# Recognition of a strand-and-helix surface on ACOT12

A protein surface that mixes charged and nonpolar groups poses a double problem: a binder has to cover the greasy side chains while compensating the polar ones for the water it displaces. Here the surface belonged to human acetyl-coenzyme A thioesterase (ACOT12), and the binder was a 124-residue nanobody with three recognition loops, CDR1, CDR2 and CDR3. All structures and effects on binding were computed predictions, not measurements.

Target sequence: CIHWDISKQASLSDSNVEALKKLAAKRGWEVTSTVEKIKIYTLEEHDVLSVWVEKHVGSPAHLAYRLLSDFTKRPLWDPHFVSCEVIDWVSEDDQLYHITCPILNDDKPKDLVVLVSRRKPLKDGNTYTVAVKSVILPSVPPSPQYIRSEIICAGFLIHAIDSNSCIVSYFNHMSASILPYFAGNLGGWSKSIEETAASCIQFLENPPDD

Starting nanobody: QVQLVESGGGLVQAGGSLRLSCAASGFTFSSYAMAWFRRAPGKEREFVAAISWRGGSTFYTDSVKGRFTISRDHAKNTVSLQMNSLRPEDTAVYYCAAMTRKSYYRSEEEYDYWGQGTRVTVSA

The two are predicted to dock like this:
């Protein structure tokens, strides 16, 4: 896990975005589920399970990007998030968040401190990026109410198709700590991922009236 | 108490059309995704169509795409299935089902509430 250092903000932001792009570009992704507008891929590496959820969304890409970049809205559609609060507006395109998650199997709830880095497409490109990575932030140390957890690399690549539709790809490079619960028999887990993806589609196509 | 009541079933000739309706009560309709499942004689219940909780997304099993249209009416708390170009293999009991706003819409065990079903028979 990377220590947050304001003097290295630009390089940490770029590294966050590049890690997501590298994850997406890996070889060996295998389809494990295909339902209507949702396709799920997994990639097993030595001690890590990575997930790619591809969703076809009837919403403009720039709107999906704006909605998914704002993690304060994440709990409206993602049941894995209880709260998402901004710790710091580091730059226009980078924010630090504190995230809390629901209790699972009578364990303490988990929390996260993450850097969210976003990028609009360059010039003639059509892909928006929202990258997420855990950082160590001394001003927000682990607390006894939560198990401080880690996101190695996660986020969204949002590909415009036309003015009213896009493909939203969610990636998550899961830590080894959750791999034993999902490796080998992912049936129930796959259903949870599909449910979350369907909720994401509903949210992006029917955003709150703000 | 939650109720889902289907109506609109009946006998129809192949190539014909039928519109099923499901009236919902006893829960906050706008917070639920809605679906239709069907059970053909001698088969397990299978997914037909689903609609998101706000109606912005629809999902269909492959065999009914282009022929069936699911819709919902928040003012009347109803979900409907317009079935066109009906075939004998569409013969089944059709069930209305509801689940909370998050779900794997194809799996019947994810649905919280079920109607009693309405019979559709399509003659050759």
């Amino acid at each position: 896990c990377i220590h947050w250092d304001i003097s290295k903000q630009a390089s940490l932001s770029d590294s966050n975005v590049e890690a997501l792009k590298k994850l997406a570009a890996k070889r060996g992704w295998e389809v494990t589920s295909t339902v209507e507008k949702i396709k799920i891929y997994t990639l097993e590496e030595h001690d890590v399970l990575s997930v790619w959820v591809e969703k076809h969304v009837g919403s403009p890409a720039h709107l999906a990007y704006r909605l998914l970049s704002d993690f304060t809205k994440r709990p409206l559609w993602d049941p894995h998030f209880v709260s998402c609060e901004v710790i710091d507006w580091v730059s226009e395109d980078d924010q630090l968040y504190h995230i809390t998650c629901p209790i699972l199997n009578d364990d303490k709830p988990k929390d996260l401190v993450v850097l969210v880095s976003r990028r609009k497409p360059l010039k003639d490109g059509n892909t928006y990026t929202v990258a997420v990575k855990s950082v160590i932030l001394p001003s927000v140390p682990p607390s006894p109410q939560y198990i401080r957890s880690e996101i190695i690399c996660a986020g969204f690549l949002i590909h415009a198709i036309d003015s009213n539709s896009c493909i939203v790809s969610y990636f998550n490079h899961m830590s080894a700590s959750i791999l034993p619960y999902f490796a080998g028999n992912l049936g129930g887990w796959s259903k949870s991922i599909e449910e979350t993806a369907a909720s994401c589609i509903q949210f992006l196509e029917n955003p709150p009236d703000d | 108490q939650v109720q889902l009541v289907e109506s609109g079933g009946g006998l129809v000739q192949a190539g014909g059309s039928l519109r099923l309706s499901c009236a919902a009560s006893g829960f906050t309709f706008s917070s639920y995704a809605m679906a239709w499942f069907r059970r053909a004689p001698g088969k397990e219940r299978e997914f037909v169509a689903a609609i998101s909780w706000r109606g912005g997304s629809t999902f269909y099993t492959d065999s009914v795409k282009g022929r069936f249209t699911i819709s919902r009416d928040h003012a009347k708390n109803t979900v409907s299935l317009q079935m066109n170009s009906l075939r004998p293999e569409d013969t089944a009991v059709y069930y209305c089902a509801a689940m909370t706003r998050k779900s794997y819409y194809r799996s019947e065990e994810e649905y919280d509430y079920w109607g009693q079903g309405t019979r559709v028979t399509v003659s050759a």

Residues are numbered sequentially along each chain, not by an antibody convention. Each design was built on and compared with the working design, the best nanobody so far.

## The CDR2 and CDR3 loops

The first design combined R54S and S57R in CDR2 with M99L in CDR3, and was expected to make no difference. Neither it nor the starting nanobody could be placed reliably on the target, so there were no contacts to interpret.

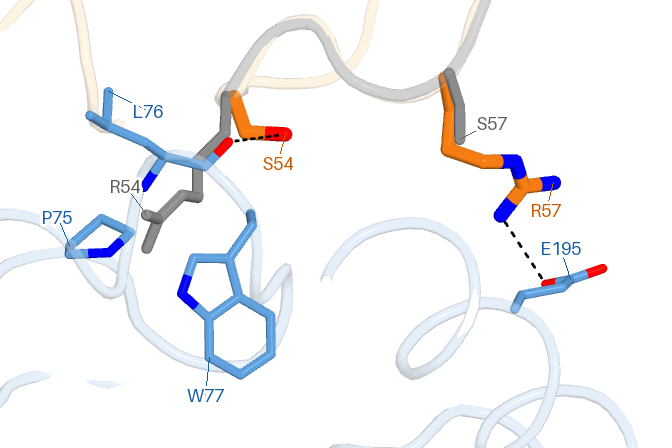
S57R and R54S, with the old binder laid onto the new pose, old side chains in gray, new ones in orange and target P75, L76, W77 and E195 in blue. In every panel, a dashed line is a polar contact in that particular model; the text goes by what most predictions agree on, which may be fewer bonds.

S57T alone left the predicted binding just as poor. Threonine kept the hydroxyl and added a methyl group, but the nanobody's placement remained uncertain.

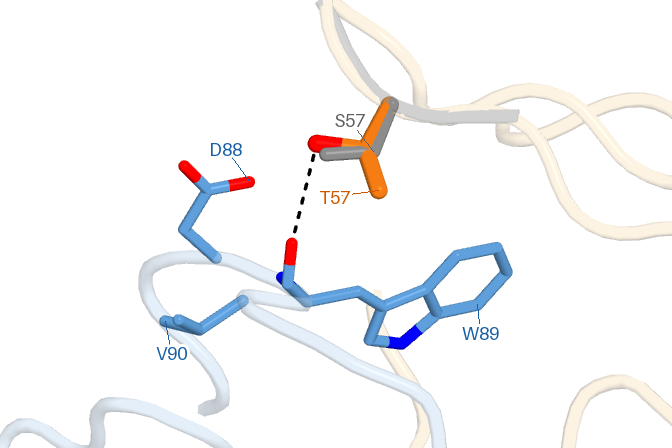
S57T with target D88, W89 and V90, the old binder overlaid on the new pose.

K102R, an exchange of one positive side chain for another in CDR3, was expected neither to help nor to hurt. No dependable binding mode emerged, and the starting sequence remained the working design.

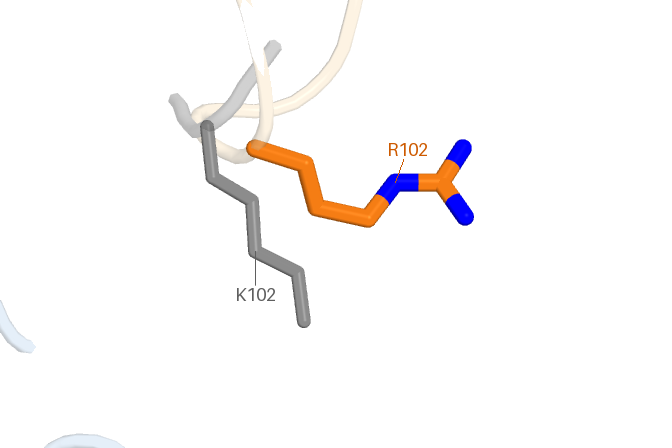
K102R, with the old binder overlaid on the new pose and no target residue close enough to draw.

The next design carried S31D in CDR1, G56S in CDR2, and R101K and S107Y in CDR3. Together these were expected to help greatly. The model now showed a defined complex, in which the binder's Y107 lay against target R66, a pairing suited to an aromatic ring and arginine's broad, flat cation. Binder S56 only grazed target D88, binder K101 only grazed target V86, and D31 had no lasting contact. Although the tyrosine offered the most visible explanation, its contribution was not isolated. All four replacements were carried forward.

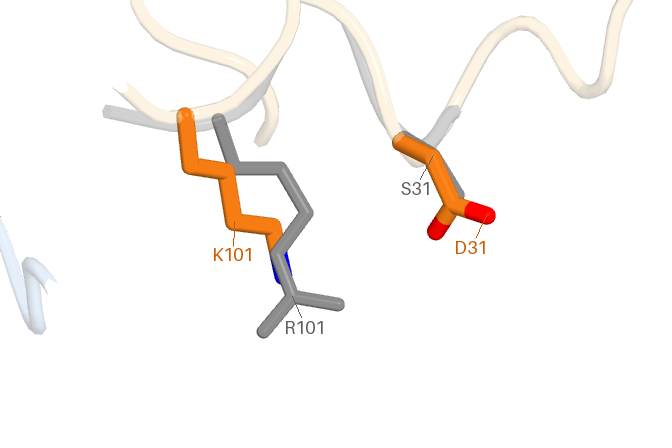
R101K and S31D, with the old binder overlaid on the new pose and no target residue near enough to show.

## The target strand around W89 and its periphery

Pairing S57T with K101R was expected to hurt. Binder T57 kept serine's hydrogen bond to the backbone of target W89 and added packing against that residue, while R101 merely brushed target T72 and V86. Elsewhere, binder S103 exchanged its hydrogen bond to target D70 for bonds to target Q95 and R118. Losing a charged acceptor may have outweighed the gains, and the pair was dropped.

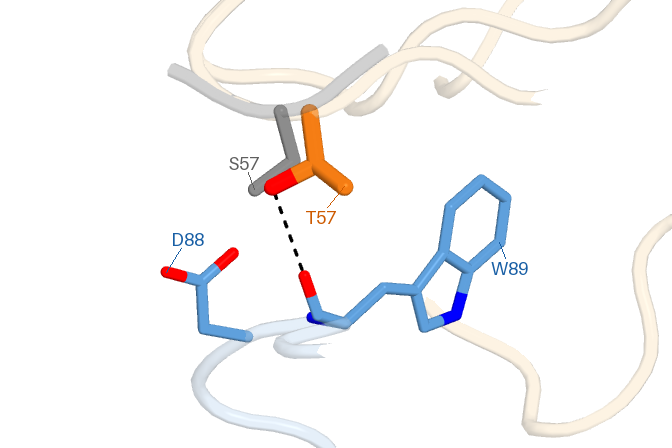
S57T beside target D88 and W89.

T100P with K102R was also expected to hurt, and was set aside. Binder position 100 had no steady contact before or after. Position 102 bonded to target W89 through its backbone, which either side chain allowed. Binder W53 gained contacts with target I87, but S103 again let go of target D70, suggesting an indirect cost in how CDR3 sat.

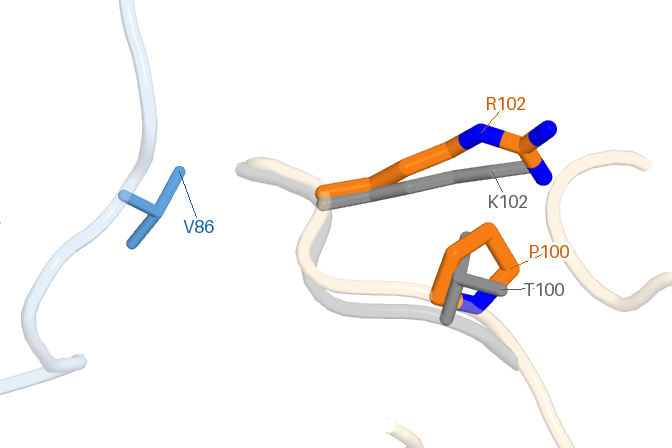
K102R and T100P, shown with target V86.

For the single reversion D31S, the prediction was that it would hurt. Neither side chain held a steady contact with the target, so direct interactions did not explain the preference for aspartate. Binder S103 once more shifted from target D70 to Q95 and R118. D31 stayed in the working design.

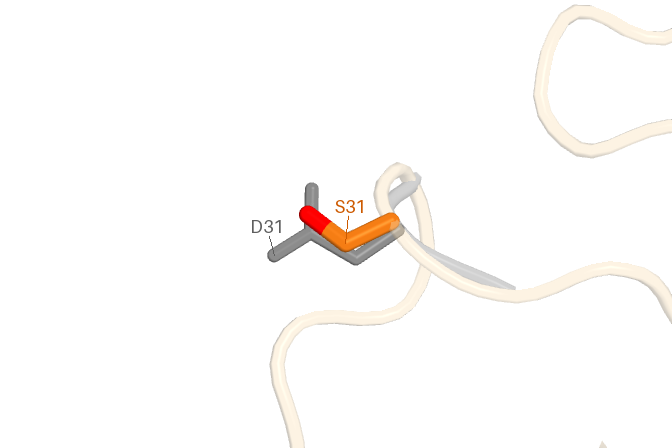
D31S, with no target residue close enough to draw.

S52N in CDR2 and E108P in CDR3 were jointly expected to help. Binder N52 preserved serine's packing on target W89 and added a hydrogen bond to target D88, plausibly because the longer amide could reach it. Position 108 made no steady contact as either residue, though proline may have stiffened the loop. Binder Y105 gained a hydrogen bond to the backbone of target E92, while binder S57 lost its bond to target W89 and binder F59 its packing on target S91. Both replacements entered the working design.

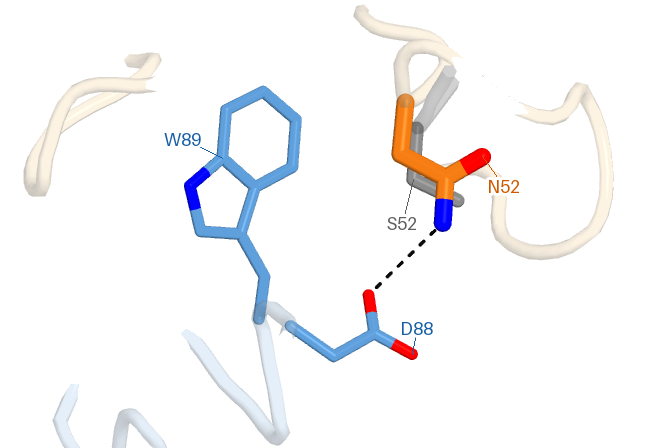
S52N beside target D88 and W89.

The combination of N52S, S57T and K101R was expected to hurt and was not kept. Serine at 52 gave up the hydrogen bond to target D88, and binder R54 lost its salt bridge to the same residue. Binder Y105 also came away from target E92. R101 remained marginal, and the new contacts, including a bond from T57 to the backbone of target W89, apparently did not compensate.

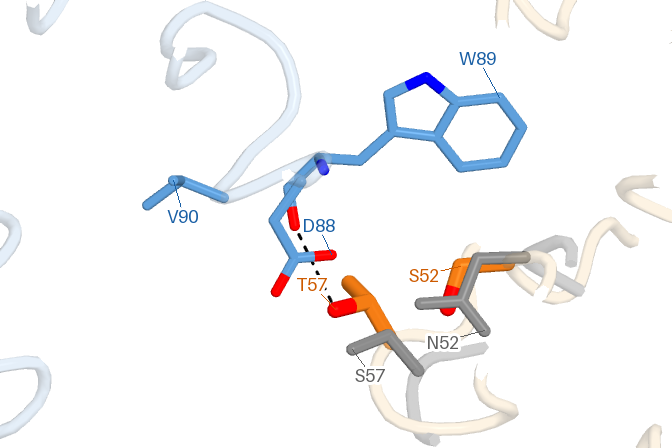
N52S and S57T with target D88, W89 and V90.

With N52S, K101R and P108E, little change in binding was expected, and the working design stood. Target D88 again lost its bonds to binder positions 52 and 54, so these appeared dispensable in this setting, perhaps offset by new bonds from the backbone of binder S103 to target W89 and Q95. Contacts at positions 101 and 108 were unchanged. This sequence differed from the poorer, earlier S57T and K101R design only in having serine at 57, which pointed to threonine as the liability there.

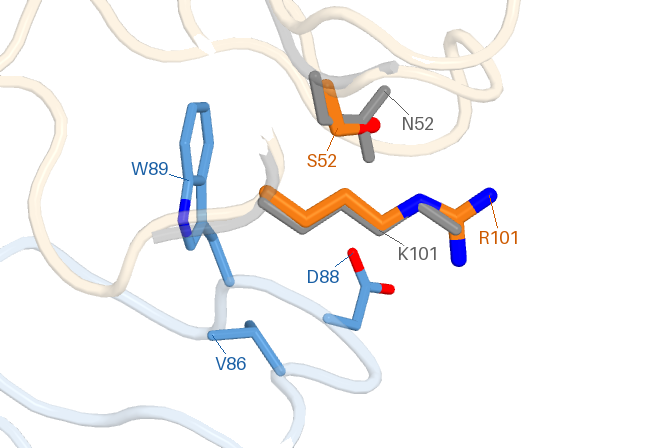
N52S and K101R with target V86, D88 and W89.

## The CDR3 backbone

T100P on its own was expected to help slightly, and it was carried forward. Like threonine, the proline made no steady contact with the target. Farther along the loop, however, the backbone of S103 gained a hydrogen bond to target W89, and Y104 gained a bond to the backbone of target S69 and packing against target Q95. Proline restricts backbone rotation and may have favored a better-fitting loop. By inference, the earlier cost of T100P with K102R came from the arginine or from the different sequence background.

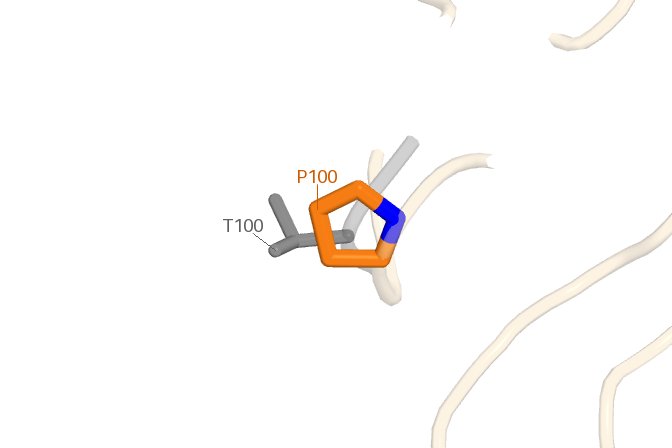
T100P, with no target residue near enough to show.

## Side chains along target D88 to E92

S56R was expected to hurt badly. The binder's serine had lightly touched target D88, yet arginine formed no lasting contact, despite its complementary charge. Target D88 lost both its packing with binder W53 and its salt bridge with binder R54, and binder F59 left target V90. The bulky side chain probably disturbed the seating of CDR2, and serine was retained.

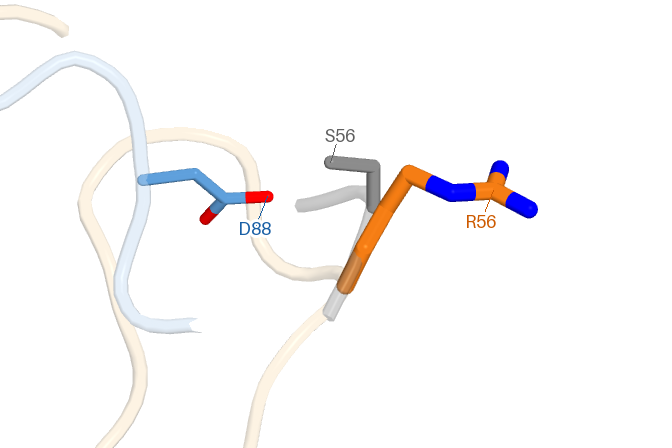
S56R near target D88.

Next came F59L, which was expected to hurt severely. The binder's phenylalanine had spanned target W89 and V90, whereas leucine reached only W89. In CDR3, S103 lost its hydrogen bonds to target D70 and W89, and Y104 lost its bond to target S69. New contacts from binder A50, W53 and S56 did not rescue the design. Nonpolar character alone seemed insufficient without the ring's size and shape, and F59 stayed.

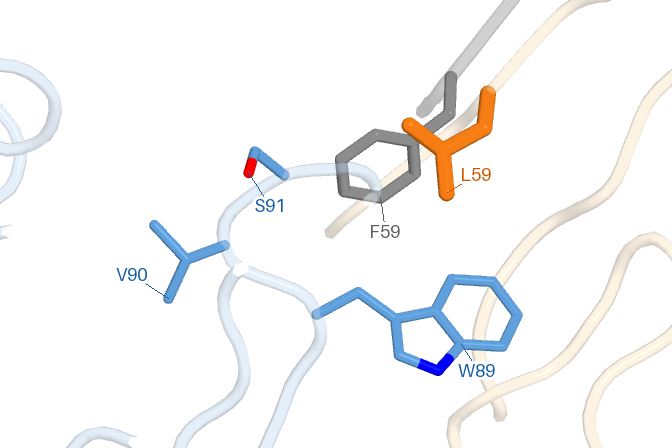
F59L with target W89, V90 and S91.

S57Q, Y105W and P108E together were expected to hurt a great deal. Binder W105 still rested on target W89 and E92, but lacked tyrosine's packing on S91 and its hydrogen bond to the E92 backbone. Binder Q57 only skimmed target D88 and W89, and E108 made no steady contact. Binder W53, F59 and S103 also lost contacts with target D88, V90 and D70, respectively. Removing the tyrosine hydroxyl was a plausible cause, although no single replacement could be blamed. None was kept.

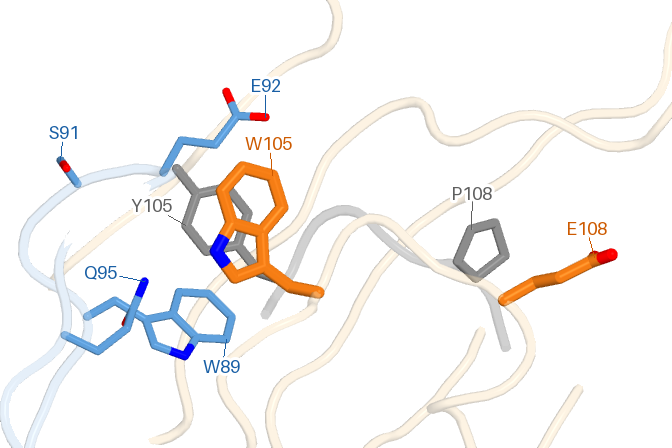
Y105W and P108E with target W89, S91, E92 and Q95.

## The assembled interface

The best design overall was the one that added T100P alone. It carried S31D, S52N, G56S, T100P, R101K, S107Y and E108P, had a confidently modelled interface, and was predicted to bind far better than the start.

Final nanobody: QVQLVESGGGLVQAGGSLRLSCAASGFTFSDYAMAWFRRAPGKEREFVAAINWRGSSTFYTDSVKGRFTISRDHAKNTVSLQMNSLRPEDTAVYYCAAMPKKSYYRYPEEYDYWGQGTRVTVSA

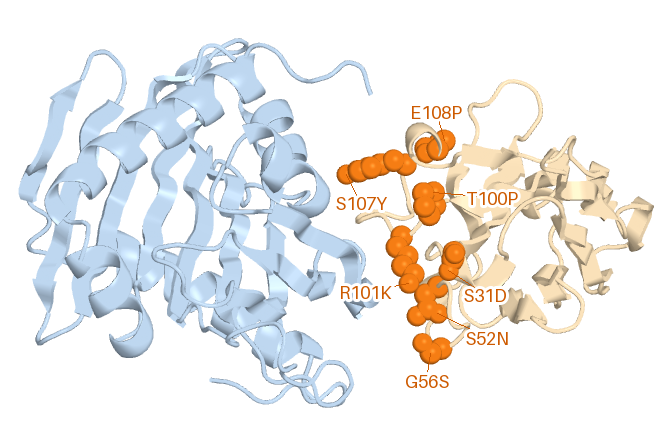
The whole final complex, with the target in pale blue, the binder in pale orange and side chains that differ from the start as orange spheres.

The predictions favored a largely aromatic enclosure for target W89, formed by binder W53, F59 and Y105 with A33, N52 and M99. Phenylalanine at 59 also reached target V90, a contact missing from every severely weakened design. Tyrosine at 105 combined packing with a hydrogen bond to the target backbone.

Around this core, they favored matched polar partners. Binder R54 and R106 formed salt bridges with target D88 and E92, respectively, while binder E109 and E110 paired with target R66. Binder Y107 lay on R66 and bonded to target R118, and binder Y104 covered target S69, D70, Q95 and R118. Binder S103 bonded to target D70 and Y97, and every design that lost the D70 bond fared worse. Away from direct contact, aspartate was preferred at binder position 31 and, slightly, proline at 100.

The predictions disfavored arginine at binder position 56, threonine at 57, leucine at 59, and the combination of S57Q, Y105W and P108E. On the whole, they favored small serines at 56 and 57, phenylalanine at 59, and a CDR3 that kept its hold on target D70.